Editing an antibody Fv against a MarR family regulator

We start with an antibody Fv that lies across two helical stretches of its target, a MarR family transcriptional regulator. Every structure and every change in binding we discuss is a computer prediction, with nothing measured at the bench.

Here is the target: MGNQTMAHDGINMHEEMRRAFALLSGKWKLEILWLLNQRVHRFGELRKGIPGITQHMLTAQLRELEADGLISRTVFAEVPPRVDYEMTSKARGLGPTMEALTAWWSEHGSSVPQKRSVSSGRRAKDVK

And here is the starting design: VH: EVTLKESGPALVKPTQTLTLTCTFSGFSLLKMFTAVGWIRQPPGKALEWLANIDYADMKNYNPSLKNRLTISKDTSKNQVVLTMTNMDPVDTATYYCARKLFFSFQVWGQGTMVTVSS VL: DIQMTQSPSSLSASVGDRVTITCLASEDIYKYLAWYQQKPGKAPKLLIYAAGYLKSGVPSRFSGSGSGTDYTLTISSLQPEDFATYYCQQRLKISFTFGGGTKVEIK

Predicted starting complex, target first:
């Protein structure tokens, strides 16, 4: 895919593709979505399921995912309040696309020089 | 060169507990997004998913098998163990373990036939 | 749970025929659907994931399509090695339900 733009249509496709990839580029966003794809989670369950994530980082990533419409947050009136997180239908629509990307990477990723793997910008870590 | 192999008894009596072990190589359950699952197939019938366990020790079970299933892993031995209680002749099937990478069961073991009879 | 209704349950076709197998989900599964091939006495083999993507090494005569609740596996020109039973599986919800299977016999 080239780096061409279509600025004459009022749409910069290069920038739109950058925005699309940036949607999932937060350090822990793919891990969060992986867990939520399987079932609804509470905050503590998400934190336990992502080694190395701090409470502050998890909170920040969840806020961004919610703002982007990829997850929903539901508060139940209990003592203490129960907060459930789940994947939205918008985010579920990305699942097949991410699976295809992972399959492609599984076949071709070993040929990519390892010394640059973390500098690719928009690619989430370990999307296999 | 990912491989999985099922082991366990070929014959189980009704009411007994079945224990199956999946021994695998070529991957590690310590890596993120990796899981091992169990699927069974009664002779001449459709496939039925039973359970998976992933790298974070998240366990998912088929709801229709209500509390009969337990799955666990031993990552140092590259093993996953499935336990199924209160076996019945209708549970006679070939039992498969398979590696789940992301959403799909991409590599399957050859299966082990378990017969439940008196 | 999401029910998967697969049709037909069996079919007979000649080498070179176009074969179509249908899988109907009881609710929208957002293309979280896989197709597997199983030959007698063997473990299943993944053919198609995400409704329409061929796994590496699968012949191009196989294709998948569909969205929502309706999904189709097509073999454009049946070959002798395609004698097998085919299963769909939804992968959206935990039960990960399989269809009942379609046995393809070559005649």
């Amino acid at each position: 895919m080239g780096n061409q733009t279509m600025a004459h249509d009022g749409i910069n496709m290069h920038e739109e593709m950058r925005r699309a990839f940036a949607l999932l580029s937060g350090k822990w966003k793919l891990e969060i979505l992986w867990l939520l794809n399987q079932r609804v989670h509470r905050f503590g369950e998400l934190r336990k399921g992502i080694p190395g994530i701090t409470q502050h980082m998890l909170t920040a990533q969840l806020r961004e995912l919610e703002a982007d419409g990829l997850i929903s947050r539901t508060v139940f009136a209990e003592v203490p309040p129960r907060v459930d997180y789940e994947m939205t239908s918008k985010a579920r629509g990305l699942g097949p696309t991410m699976e295809a990307l992972t399959a492609w990477w599984s076949e071709h990723g070993s040929s990519v020089p390892q010394k640059r793997s973390v500098s690719s910008g928009r690619r989430a870590k370990d999307v296999k | 060169e990912v491989t999985l192999k099922e082991s366990g008894p070929a014959l189980v009596k009704p009411t007994q507990t079945l224990t199956l072990t999946c021994t695998f190589s070529g991957f590690s359950l310590l890596k993120m997004f990796t899981a091992v699952g169990w699927i069974r197939q009664p002779p001449g019938k459709a496939l039925e998913w039973l359970a998976n366990i992933d790298y974070a020790d998240m366990k998912n079970y088929n709801p229709s098998l209500k509390n009969r299933l337990t799955i666990s892993k031993d990552t140092s031995k590259n093993q996953v163990v499935l336990t199924m209680t209160n076996m019945d002749p209708v549970d006679t099937a070939t039992y498969y373990c398979a590696r789940k990478l992301f959403f799909s069961f991409q590599v399957w073991g050859q299966g082990t036939m378990v017969t439940v009879s008196s | 749970d999401i029910q998967m209704t697969q049709s037909p349950s069996s079919l007979s076709a000649s080498v070179g025929d176009r074969v179509t197998i249908t899988c109907l989900a009881s609710e929208d599964i957002y293309k979280y659907l896989a197709w597997y091939q199983q030959k007698p006495g063997k473990a299943p083999k993944l053919l198609i994931y995400a409704a329409g993507y061929l796994k590496s090494g699968v012949p191009s005569r196989f294709s998948g399509s569909g969205s929502g609740t309706d999904y189709t596996l097509t073999i454009s020109s049946l070959q002798p090695e395609d004698f097998a039973t085919y299963y769909c599986q939804q992968r959206l919800k935990i039960s990960f339900t399989f269809g009942g299977g379609t046995k393809v016999e070559i005649k």

Numbering is sequential along each chain. Binder residues are marked heavy or light, and all others are the target's. Heavy CDR1 and CDR2 cover the stretch from Glu31 to His41, while the light chain rests mostly between Arg92 and Glu107. Heavy CDR3 bridges the two. Each variant is made from the best design so far, the parent, and compared with it.

We begin with heavy Phe102 to Ser and light Tyr32 to Leu. The phenylalanine, in CDR3, touches Trp34, Met98 and Glu99; the tyrosine, in CDR1, hydrogen-bonds to Asn37 and the Arg92 backbone. The prediction hardly moves, so the parent stays. Serine meets Glu99 and Thr102, and leucine keeps Gly95 and Pro96 without the hydrogen bonds. The contacts don't explain why these losses cost so little.

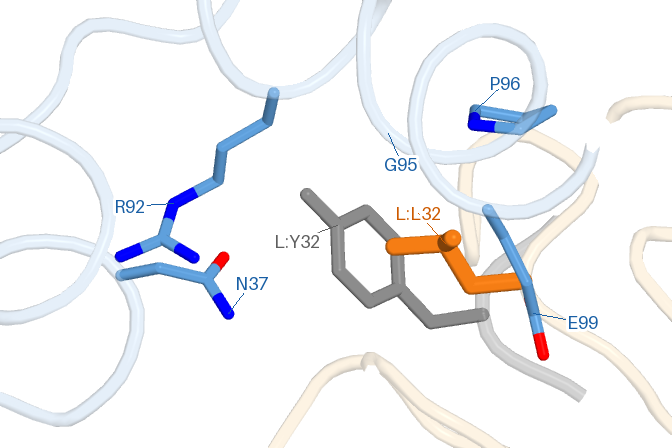
Light Tyr32 to Leu, with the old side chain gray, the new one orange, and target residues, including Asn37, Arg92 and Pro96, blue. Each close-up shows one of several predicted models, with close polar atoms joined by dashes; only those that persist from model to model count as bonds in the text.

Next come heavy Ala56 to Leu, in CDR2, and light Leu92 to Phe, in CDR3. The alanine grazes Gly49, and the old leucine leans on Arg92. This variant comes out far ahead in the prediction and becomes the parent. Heavy Leu56 reaches Leu35 and takes over Glu31 from heavy Met32, while light Phe92 stays on Arg92. Added nonpolar contact along the helix may help, as may a ring against arginine, but we cannot separate the two.

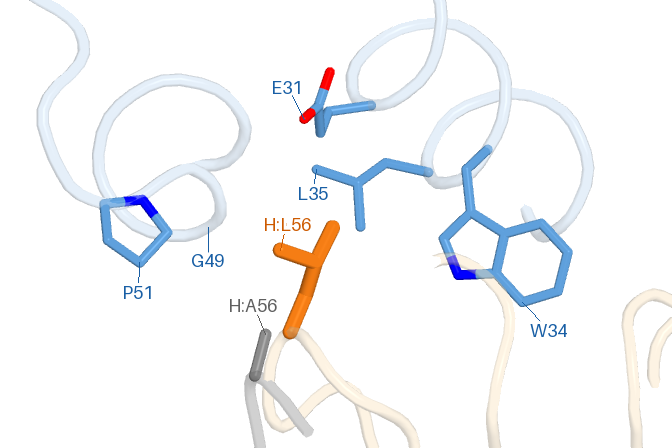
Heavy Ala56 to Leu, with target Glu31, Leu35 and Gly49.

Now take heavy Asp54 to Tyr, replacing a CDR2 residue that hydrogen-bonds to Trp34. The edit is expected to hurt and is dropped. Tyrosine lies against Trp34 and bonds to Gln38, but heavy Leu56 loses Glu31 and Leu35, and heavy Asn60 loses its bond to Gln38. The large ring probably displaces its neighbours.

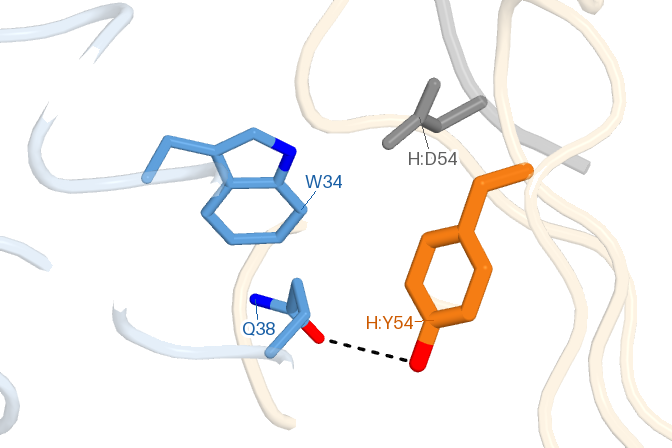
Heavy Asp54 to Tyr, with target Trp34 and Gln38.

Heavy Phe102 to Met changes the ring that now touches Trp34, Met98, Glu99 and Thr102. It comes out ahead in the prediction, and we carry it forward. Methionine keeps the same partners, while heavy Phe33 gains Thr102 and heavy Asp54 settles against Trp34. A flexible nonpolar chain may fit between the helices more comfortably than a rigid ring.

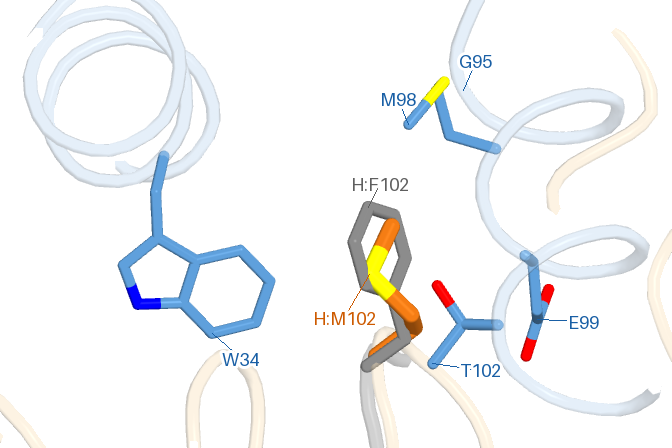
Heavy Phe102 to Met, with target Trp34, Met98, Glu99 and Thr102.

Back in CDR2, we have heavy Met58 to Thr and heavy Asn60 to Gln. The methionine spans Leu35, Gln38, Arg39 and His41, and the asparagine hydrogen-bonds to Gln38. Predicted binding is about level, and the parent stands. Threonine reaches only Leu35 and Gln38, and glutamine touches Gln38 without the bond. The reach to the target's loop seems dispensable.

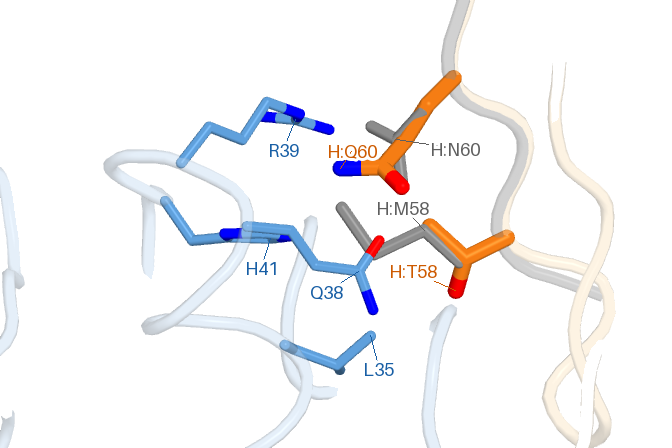
Heavy Met58 to Thr and heavy Asn60 to Gln, with target Leu35, Gln38, Arg39 and His41.

Heavy Met58 to Thr shortens that same side chain again, now alongside light Phe96 to Trp, at a CDR3 position with no lasting target contact. The pair is expected to make little difference and is not kept. Threonine holds only Leu35, and tryptophan finds no steady partner, which may be why its bulk is tolerated.

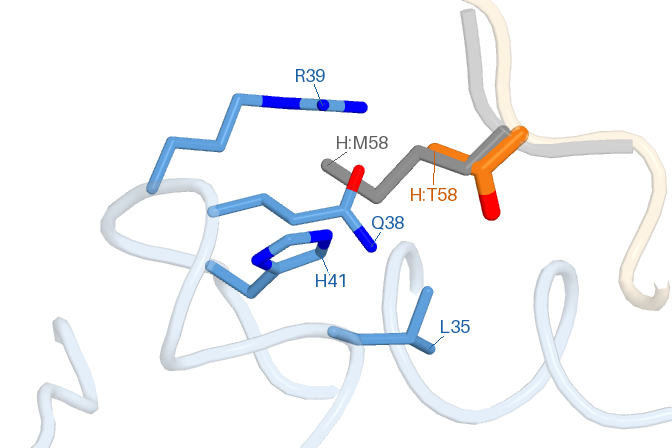
Heavy Met58 to Thr, with target Leu35, Gln38, Arg39 and His41.

Light Ile94 to Val trims a CDR3 side chain resting on Gln38. The prediction is essentially a tie, leaving the parent in place. Valine still reaches Gln38, so the extra carbon apparently adds little.

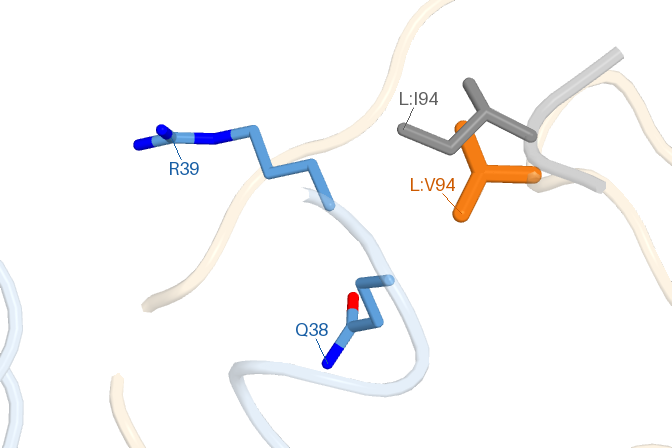
Light Ile94 to Val, with target Gln38 and Arg39.

Light Lys31 to Gly removes a CDR1 side chain lying against Pro96. This neither helps nor hurts appreciably in the prediction, and the lysine stays. Glycine only brushes Pro96, suggesting that this contact carries little weight.

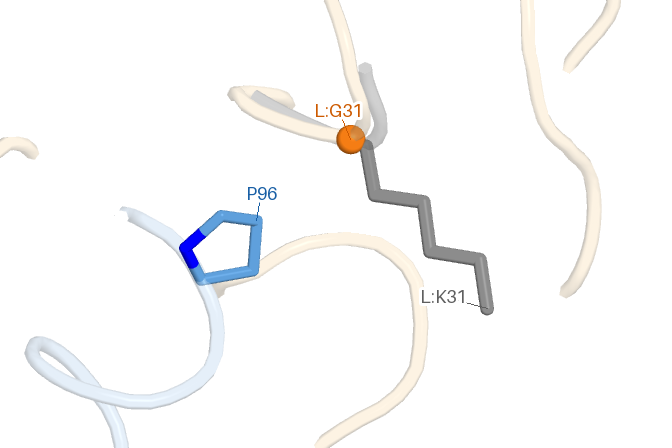
Light Lys31 to Gly, with target Pro96.

The next variant edits both CDR1 loops, with heavy Ala35 to Gly and light Tyr30 to Leu. The alanine has no steady target contact, and the tyrosine skims Ser89 and Pro96. Together they are expected to help, and both enter the parent. Leucine settles on Arg92, while glycine stays off the target. Elsewhere, heavy Phe103 gains Trp34 and light Arg91 bonds to Asn37, though some other contacts fade. The loops may be seating better, through either edit or both.

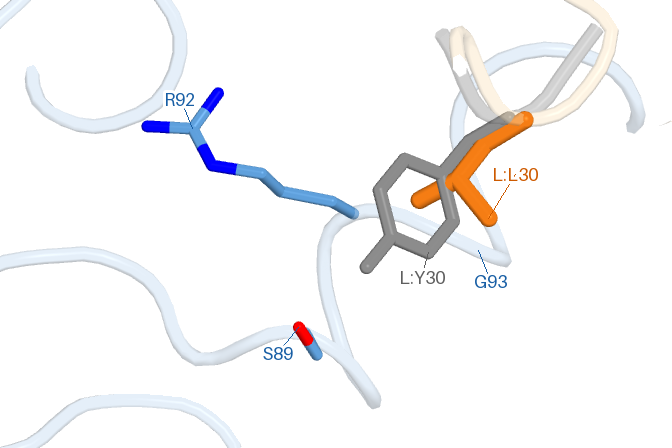
Light Tyr30 to Leu, with target Ser89, Arg92 and Gly93.

Consider heavy Met58 to Asp with light Ala50 to Lys. The methionine still stretches from Leu35 to His41, and the alanine, in CDR2, sits on Pro96. This variant falls far behind in the prediction and is discarded. Aspartate forms a salt bridge with Arg39 and lysine touches Pro96, but the binder shifts and heavy Met102 loses Glu99. Lysine may be too large for its spot, or aspartate costly to bury beside Leu35.

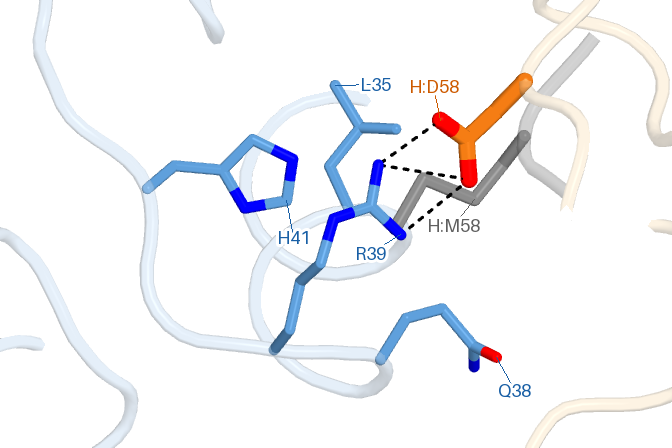
Heavy Met58 to Asp, with target Leu35, Gln38, Arg39 and His41.

Heavy Met58 to Thr returns with light Tyr53 to His, changing a CDR2 ring that covers Ala100. We see no real predicted change and keep the parent. Threonine now only grazes Leu35 and Gln38, while histidine retains Ala100, where a smaller ring seems sufficient.

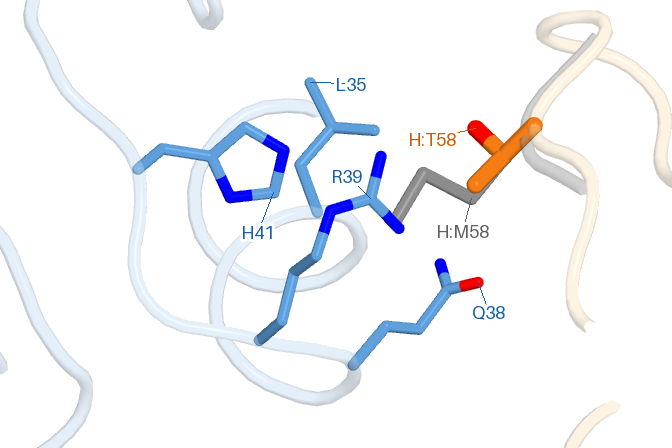
Heavy Met58 to Thr, shown with target Leu35, Gln38, Arg39 and His41.

Then we have heavy Asn60 to Gln and heavy Lys100 to Gly. The asparagine now bonds to Gln38 and Arg39, and the lysine, in CDR3, just reaches Trp34. The variant comes out even in the prediction, so neither edit is adopted. Glutamine keeps a bond to Gln38, and glycine has no steady contact. The Arg39 bond goes, as does light Arg91's bond to Asn37, so neither looks essential.

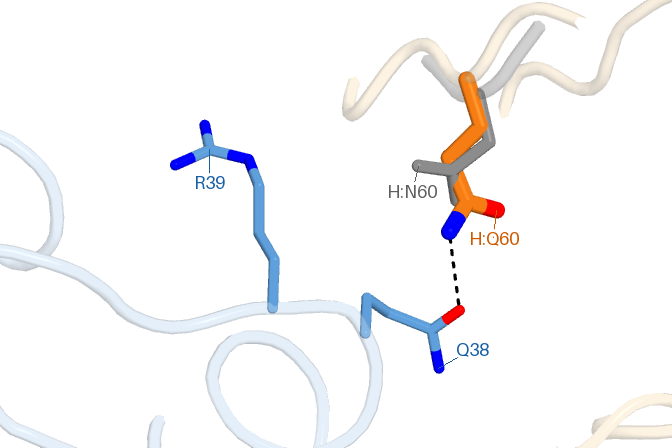
Heavy Asn60 to Gln, with target Gln38 and Arg39.

Heavy Leu101 to Asn alters a CDR3 residue lying over Thr102 and Ala103. The prediction puts it behind, and leucine stays. Asparagine hydrogen-bonds to Thr102 but gives up the packing, and nearby heavy Phe103 loses Trp34 and Asn37. Leucine's nonpolar surface probably helps hold this loop in position.

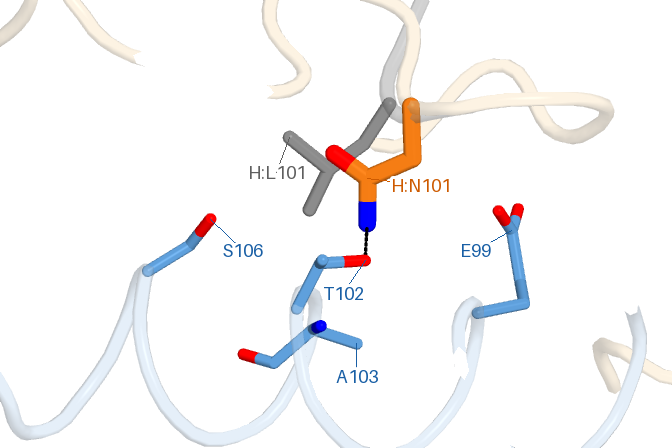
Heavy Leu101 to Asn, with target Glu99, Thr102, Ala103 and Ser106.

Now pair heavy Met58 to Asn, at the site by Leu35 and Arg39, with heavy Phe103 to Gln. That CDR3 phenylalanine touches Trp34, Asn37, Gly95 and Glu99. These edits are expected to hurt, and we set them aside. Asparagine gains bonds to Gln38 and Arg39, but glutamine holds only Glu99. Since threonine is tolerated at heavy 58, the lost ring is the likelier cause, though it is not tested alone.

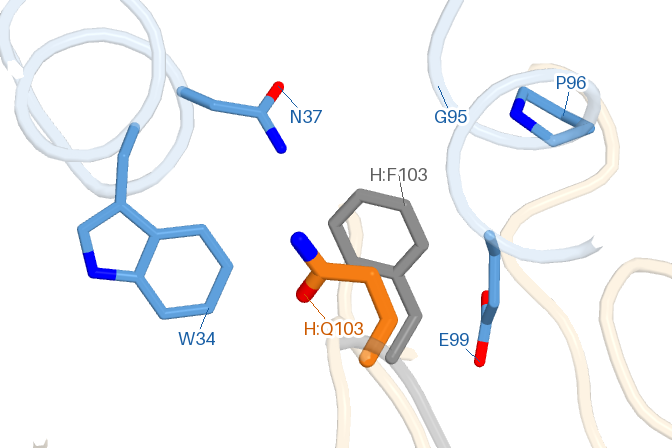
Heavy Phe103 to Gln, with target Trp34, Asn37, Gly95 and Glu99.

Heavy Phe103 to Trp changes the same bridging ring, and with it light Tyr32 to Asn replaces the residue that bonds to Asn37 and covers Arg92, Gly95 and Pro96. The variant comes out behind in the prediction, so the parent remains. Tryptophan keeps the ring's partners and bonds to Asn37, but loses a backbone bond to Glu99. Asparagine scarcely reaches the helix. Leucine earlier kept its hold on Gly95 and Pro96, so lost packing may be the problem, although tryptophan could contribute.

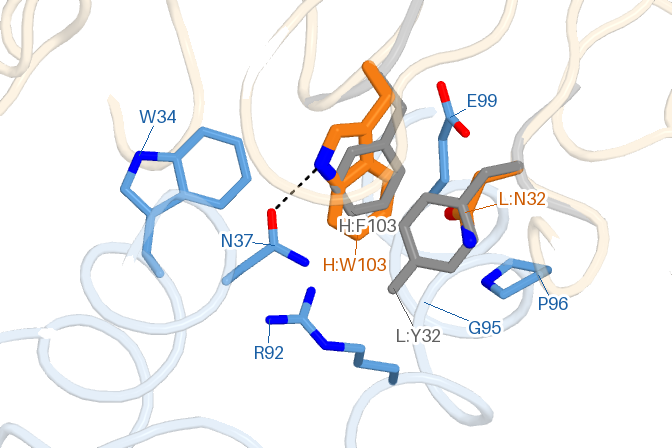
Heavy Phe103 to Trp and light Tyr32 to Asn, with target Trp34, Asn37, Arg92, Pro96 and Glu99.

Next are heavy Met102 to Leu and light Tyr49 to Lys. The methionine sits among Trp34, Met98, Glu99 and Thr102, and the framework tyrosine covers Glu99, Ala100 and Ala103. The pair is expected to hurt and is not retained. Leucine keeps methionine's partners, but lysine makes only glancing contact. The backbone bonds from heavy Phe103 and heavy Ser104 to Glu99 disappear, along with light Ser56's bond to Glu107. The missing tyrosine looks the likelier cause, but leucine's shape could also matter.

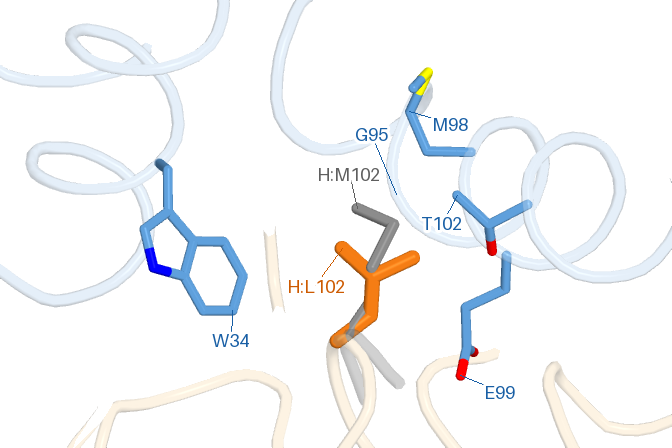
Heavy Met102 to Leu, with target Trp34, Met98, Glu99 and Thr102.

Heavy Met102 to Asp and heavy Phe103 to Arg change neighbours that both touch Trp34 and Glu99. In the prediction this variant lands far behind, and the parent stays. Aspartate puts a negative charge near Glu99, and arginine only skims Asn37, Gln38 and Glu99. Charge repulsion and lost nonpolar packing probably both contribute.

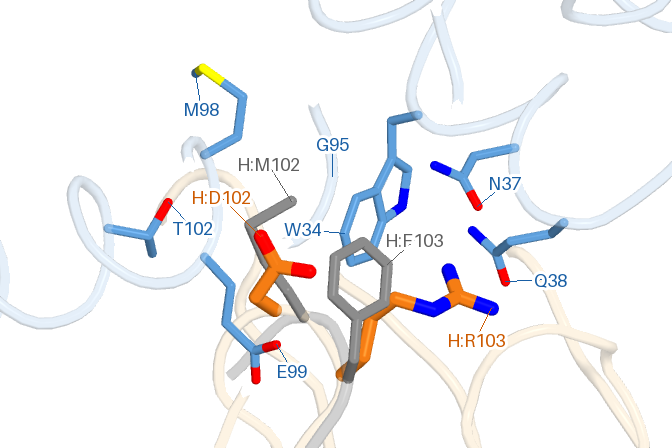
Heavy Met102 to Asp and heavy Phe103 to Arg, with target Trp34, Asn37, Met98 and Glu99.

The best design overall therefore carries heavy Ala35 to Gly, heavy Ala56 to Leu, heavy Phe102 to Met, light Tyr30 to Leu and light Leu92 to Phe. It comes out far ahead of the start in the prediction, with a confidently modelled interface.

Here is its sequence: VH: EVTLKESGPALVKPTQTLTLTCTFSGFSLLKMFTGVGWIRQPPGKALEWLANIDYLDMKNYNPSLKNRLTISKDTSKNQVVLTMTNMDPVDTATYYCARKLMFSFQVWGQGTMVTVSS VL: DIQMTQSPSSLSASVGDRVTITCLASEDILKYLAWYQQKPGKAPKLLIYAAGYLKSGVPSRFSGSGSGTDYTLTISSLQPEDFATYYCQQRFKISFTFGGGTKVEIK

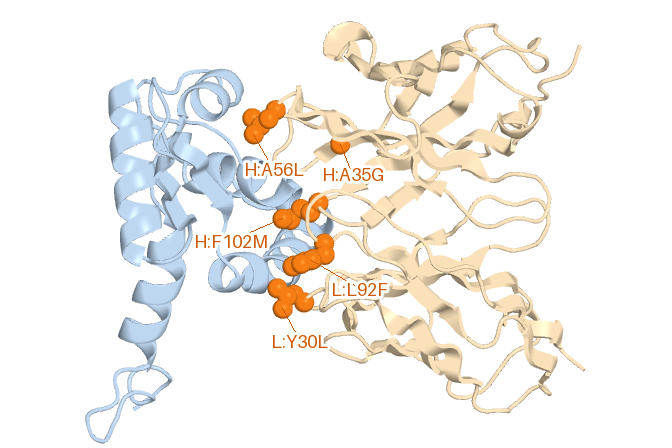
The whole final complex, with the target pale blue, the binder pale orange, and side chains that differ from the start as orange spheres.

So what does this target want? The predictions favor a nonpolar heavy CDR3 spanning its helices: leucine at heavy 101 over Thr102 and Ala103, methionine at heavy 102 between Trp34 and Met98, and probably phenylalanine at heavy 103. Beside Trp34, they prefer the small, hydrogen-bonding heavy Asp54 to tyrosine. On the evidence of paired edits, they also favor heavy Leu56 against Glu31 and Leu35, light Leu30 and light Phe92 around Arg92, tyrosine at light 49, and enough nonpolar surface at light 32 to cover Gly95 and Pro96.

The predictions tolerate smaller side chains at light 31, 53 and 94, and threonine at heavy 58. They disfavor charge at the centre of heavy CDR3, especially an acid near Glu99, and both variants that bring a new light-chain lysine to that helix fall behind. Be wary of giving up nonpolar packing for a new hydrogen bond or salt bridge, because here that trade repeatedly accompanies weaker predicted binding.